# Designing an antibody against a bacterial endonuclease

A tyrosine sits in a loop between two helices of our target, a bacterial endonuclease, with a second tyrosine and several charged residues nearby. The binder is an antibody Fv that covers this patch.

Target sequence: MPFHVYILRSESTNRFYIGQTQDLEERLVYHNANYSKSLRNRGPWHLVYKQGYSTRVEAVRRERQIKSWKDRDMIERLVRASR

Starting design: VH: DVQLQESGPSLVKPSQTLSLTCSVTGDSISSYGWSWIRKFPGNRLEYMGYVRRSGSTYYNPSLKSRISITRDTSKNQYYLDLNSVTTEDTATYYCANLLLAYWGQGTLVTVSA VL: DIVLTQSPATLSVTPGNSVSLSCRASQSVDEELHWYQQKSHESPRLLIKAADDRVSGIPSRFSGSGSGTDFTLSINSVETEDFGMYFCQQRYSQPSTFGGGTKLEIK

Heavy and light chain residues carry the prefixes H: and L:, while target residues, such as the two tyrosines Y35 and Y30, carry none. Numbering is sequential along each chain. All structures and binding effects here are computed, and none has been tested by experiment. Each variant is compared with the baseline, the best design so far.

## Around the two tyrosines

We begin with E to A at position L:32. The glutamate forms a salt bridge with R27, and both hydrogen-bonds to Y30 and rests against it. According to the prediction, the mutation makes the binder better at holding the target, so it enters the baseline. Alanine only grazes Y30, but L:S93 and L:Q94 gain hydrogen bonds to Q22. A smaller side chain may let the neighboring loop settle closer.

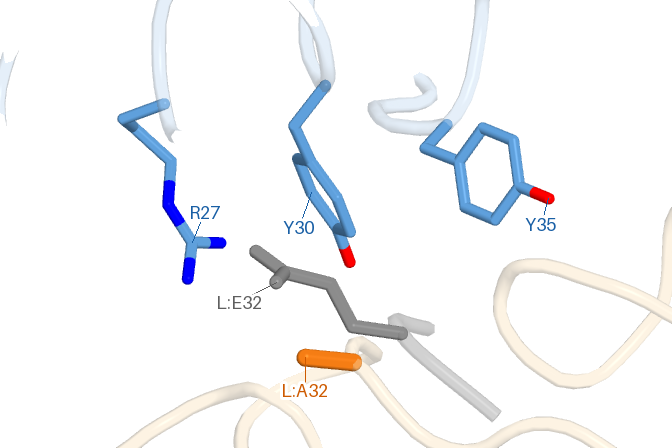
E to A at L:32 beside R27, Y30 and Y35, with the old side chain gray, the new one orange and target residues blue. These views use one predicted model apiece and draw its polar contacts as dashes; the text goes by what most predictions agree on, which may be fewer bonds.

Next is L to K at position H:99, where leucine nestles against V29, Y30 and Y35. Predicted affinity falls far below the baseline. The model finds no reliable placement for the complex, plausibly because a charge is costly among these largely nonpolar side chains.

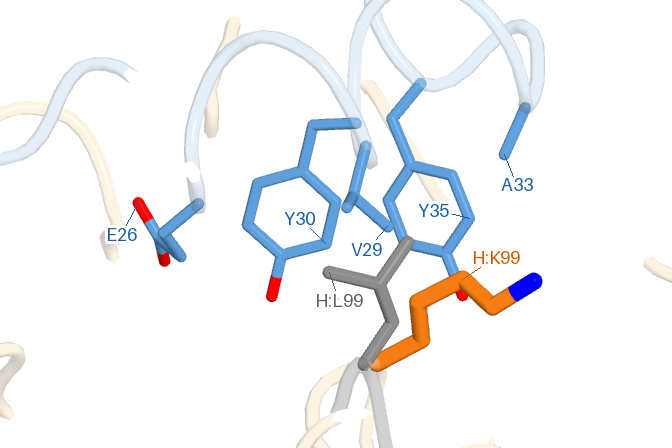
L to K at H:99, with E26, V29, Y30, A33 and Y35.

E to L at position L:31 replaces a glutamate lying against K37. This greatly weakens predicted binding. Again the binding geometry is uncertain. An acid may suit the nearby lysine, though that contact alone hardly explains so large an effect.

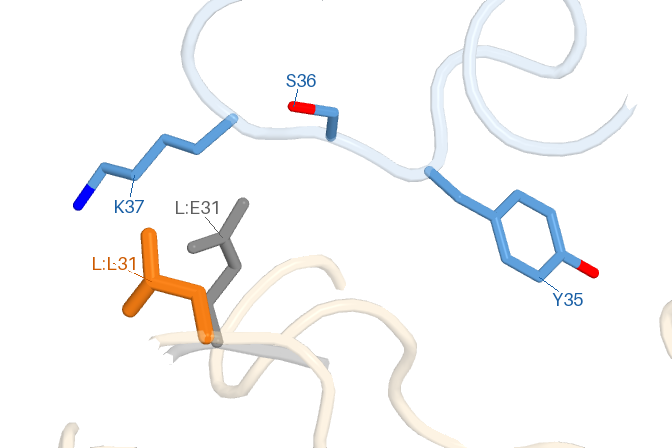
E to L at L:31, with Y35, S36 and K37.

## The helix from E25 to Y30 and its approach

Consider R to V at position L:91. The arginine forms a salt bridge with E26, makes a backbone hydrogen bond to R27 and touches Y30. For this variant, computed binding strength shrinks sharply. Valine keeps the R27 and Y30 contacts, which points to the missing salt bridge as the likely cost.

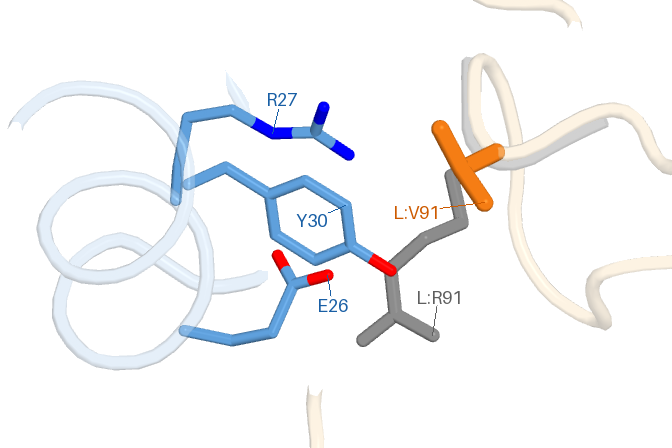
R to V at L:91, with E26, R27 and Y30.

Y to R at position H:50 removes a ring that lies against D23 and E26 and hydrogen-bonds to D23. The predicted outcome is a large loss. Arginine forms salt bridges with both acids, but the ring's packing disappears, as does the bond from L:R91 to R27. Complementary charge apparently cannot replace the tyrosine's fit.

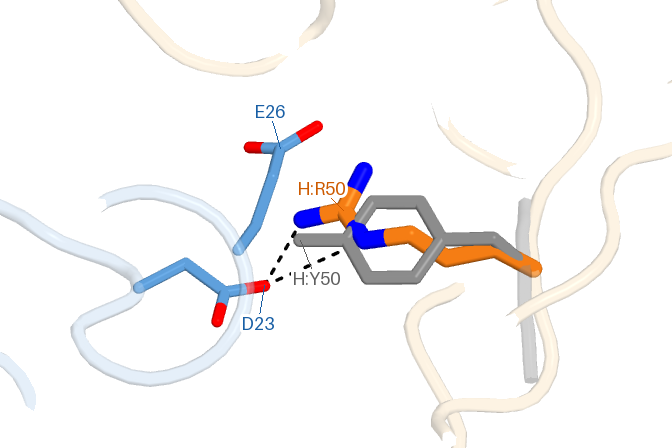
Y to R at H:50, with D23 and E26.

A to S at position L:32 changes the alanine that grazes Y30. The model finds the binder no better or worse at holding the target, and alanine stays. Serine adds a hydrogen bond to Y30, as the original glutamate did, suggesting that small size matters more here than that bond.

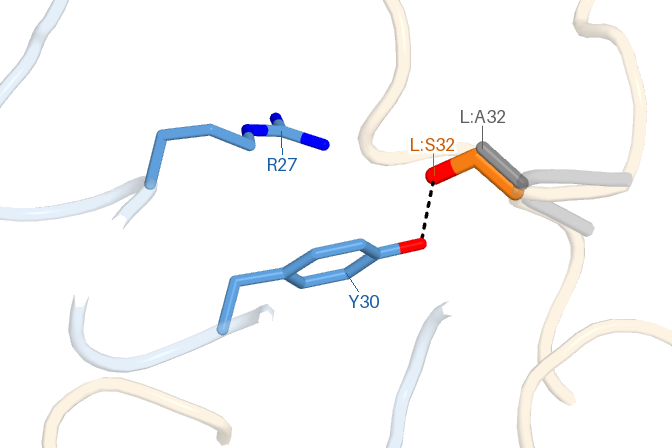
A to S at L:32, with R27 and Y30.

L to I at position H:99 reshapes the side chain that meets V29, Y30 and Y35. Against the baseline, it lowers predicted affinity steeply. Isoleucine reaches only Y35. It is just as hydrophobic as leucine but branches nearer the backbone, so shape probably matters too.

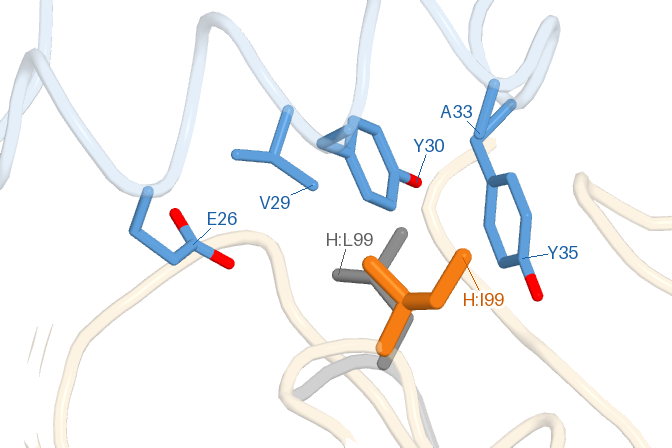
L to I at H:99, with E26, V29, Y30, A33 and Y35.

R to E at position L:91 reverses the charge that pairs with E26. This weakens modeled binding, though less than valine does. Glutamate keeps the backbone bond and the Y30 contact, and sits close to the like-charged E26. It also forms a salt bridge with R27, which may partly compensate.

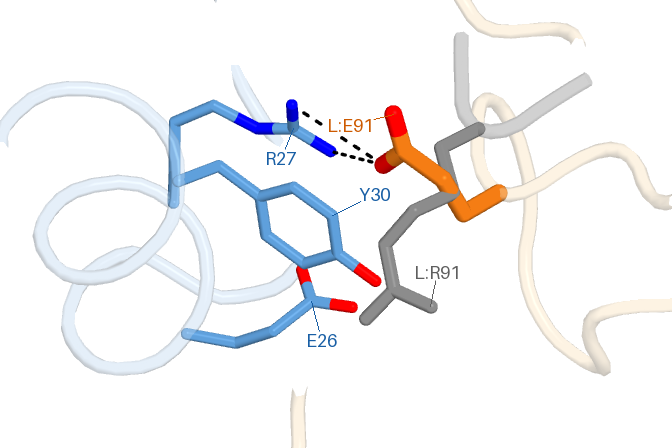
R to E at L:91, with E26, R27 and Y30.

Now take R to K at position H:53, whose contact is a backbone hydrogen bond to E25. Predicted binding strength persists, and the baseline keeps arginine. Lysine preserves the bond, as we would expect of a main-chain contact.

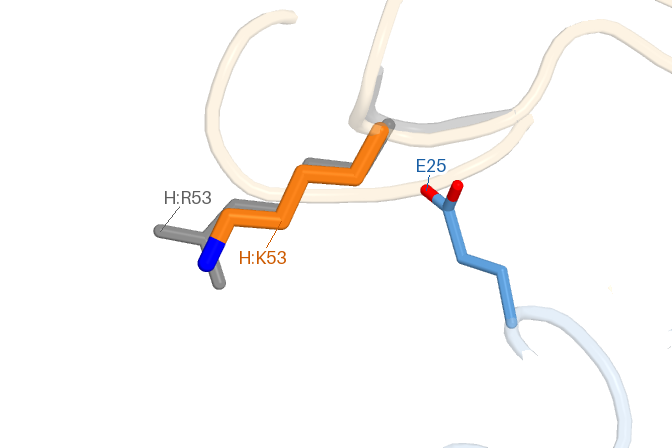
R to K at H:53, with E25.

Y to F at position H:50 removes only the hydroxyl from the ring that meets D23 and E26. The computed outcome is a loss, milder than with arginine. Phenylalanine still touches E26 but leaves D23, and H:R52 also loses its packing there, although L:Q94 gains contacts with that aspartate. Ring and hydroxyl both seem to contribute.

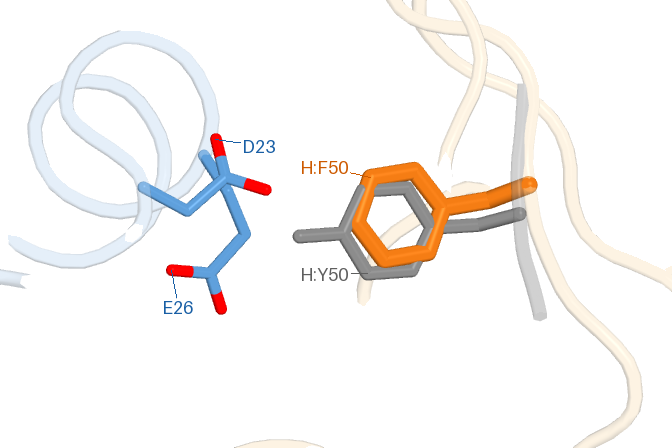
Y to F at H:50, with D23 and E26.

## The Y35 loop and the helix beyond

K to F at position L:49 alters a framework residue that touches Y35 and hydrogen-bonds to the backbone of A33. According to the prediction, the binder holds the target better, and the mutation joins the baseline. Phenylalanine contacts Y30, A33, Y35 and L39, while H:N97, H:A101 and L:L46 also engage Y35. This broader, mostly nonpolar packing seems to outweigh the lost contacts, including those of L:E31 and L:D52 with K37.

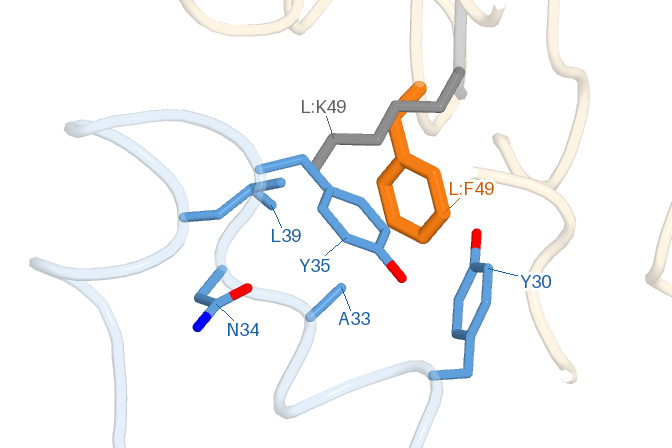
K to F at L:49, with Y30, A33, N34, Y35 and L39.

On this new baseline we repeat L to I at position H:99, where leucine still meets V29, Y30 and Y35. Predicted affinity drops steeply. This time no dependable arrangement emerges, so the added phenylalanine does not appear to relax the shape requirement.

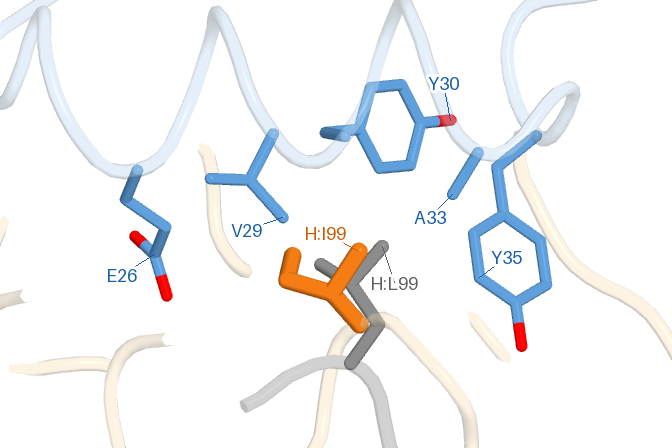
L to I at H:99 on the updated baseline, with E26, V29, Y30, A33 and Y35.

L to Y at position H:99 offers those same three residues an aromatic ring. It greatly weakens computed binding. The model cannot settle on a complex; tyrosine may be too bulky for a space that suits leucine.

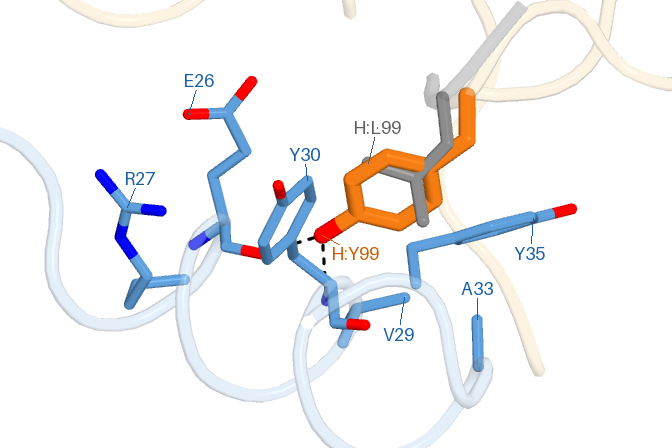
L to Y at H:99, with E26, R27, V29, Y30, A33 and Y35.

With D to W at position L:53, we replace an aspartate that in this baseline hydrogen-bonds to S36, touches L39 and forms a salt bridge with R42. Predicted binding strength shrinks markedly. Tryptophan lies against L39 and R40 but makes neither polar contact, and H:N97 and L:S56 lose their hydrogen bonds to Y35. The small acid probably helps hold this whole segment in place.

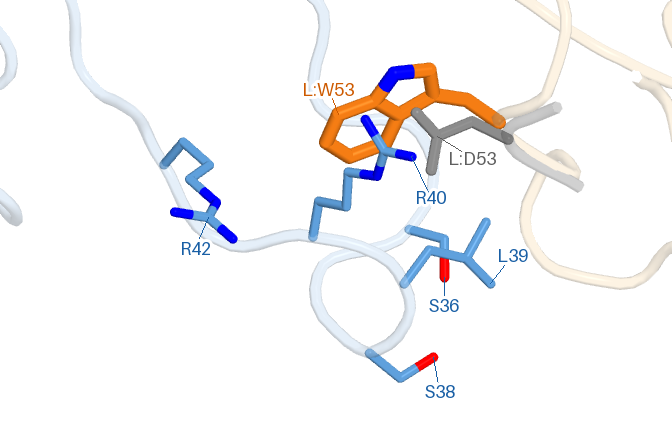
D to W at L:53, with S36, S38, L39, R40 and R42.

## The two edges, at Q22 and S36

Q to L at position L:94 changes a residue that rests against Q22 and makes a backbone hydrogen bond to it. The predicted outcome is a gain, and leucine is carried forward. Both contacts remain, while L:D53 adds a hydrogen bond to S38 and L:R91 packs against Y30. The local contacts do not explain the gain, which may reflect a subtle reseating of the interface.

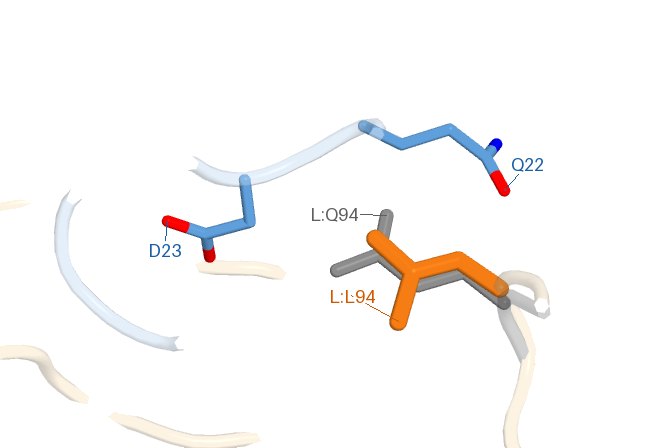
Q to L at L:94, with Q22 and D23.

D to I at position L:53 removes the aspartate now engaging S36, S38, L39 and R42. The model makes this binder far worse at holding the target. Isoleucine touches S36 and R40 without polar bonds and, as with tryptophan, the contacts of H:N97 with Y35 and L:F49 with L39 vanish. Nonpolar packing seems a poor substitute for the acid's network.

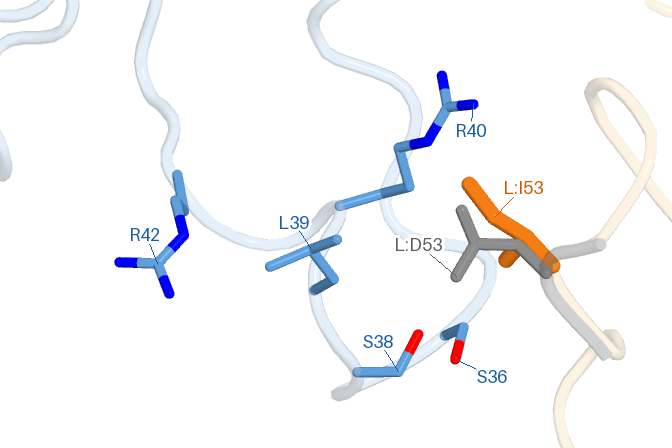
D to I at L:53, with S36, S38, L39, R40 and R42.

L to N at position L:94 swaps out the leucine lying against Q22. Relative to the baseline, predicted affinity is much lower. Asparagine only brushes Q22 and D23, the backbone bond is gone, and L:R91 loses its packing with Y30. Perhaps it lacks both the reach of glutamine and the nonpolar surface of leucine.

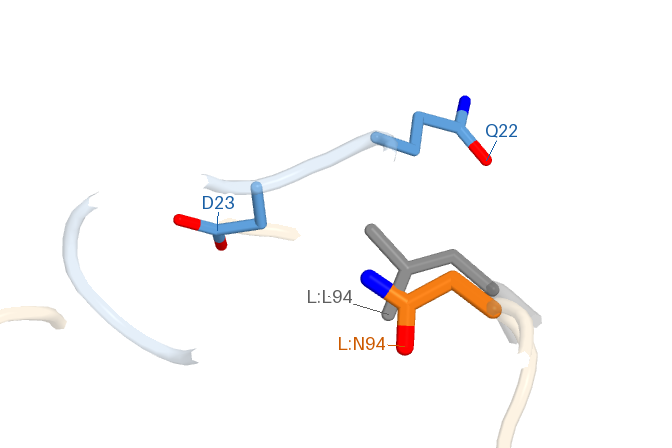
L to N at L:94, with Q22 and D23.

## What this target asks of a binder

The best design combines E to A at L:32, K to F at L:49 and Q to L at L:94. It is predicted to bind far better than the starting design, with a confidently modeled interface.

Final design: VH: DVQLQESGPSLVKPSQTLSLTCSVTGDSISSYGWSWIRKFPGNRLEYMGYVRRSGSTYYNPSLKSRISITRDTSKNQYYLDLNSVTTEDTATYYCANLLLAYWGQGTLVTVSA VL: DIVLTQSPATLSVTPGNSVSLSCRASQSVDEALHWYQQKSHESPRLLIFAADDRVSGIPSRFSGSGSGTDFTLSINSVETEDFGMYFCQQRYSLPSTFGGGTKLEIK

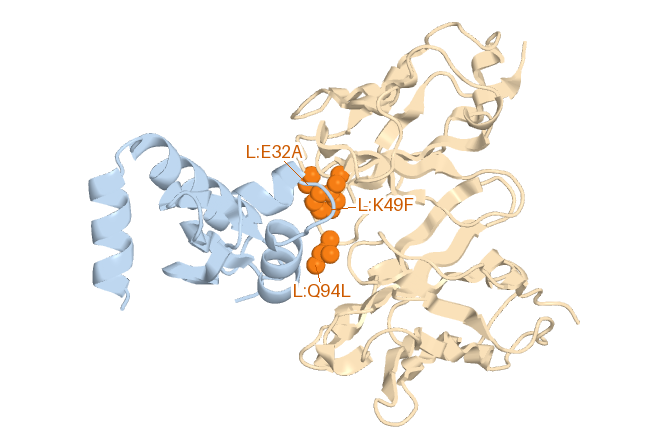
The final complex, with the target pale blue, the binder pale orange and the side chains that differ from the start as orange spheres.

The predictions favor a well-fitted nonpolar center around Y30 and Y35, with leucine at H:99 and phenylalanine at L:49. Beside it they prefer a small residue at L:32, either alanine or serine. Around that center they favor specific polar partners: tyrosine at H:50 for D23 and E26, arginine at L:91 for E26, and aspartate at L:53 for S36, S38 and R42. Leucine suits L:94 against Q22, and H:53 accepts either arginine or lysine.

The models argue against changing the charge, branching or bulk of H:99, putting hydrophobic residues in place of the acids at L:31 and L:53, and using asparagine at L:94. They also caution against choosing a residue for its salt bridges alone, since on this surface fit appears to count as much as charge.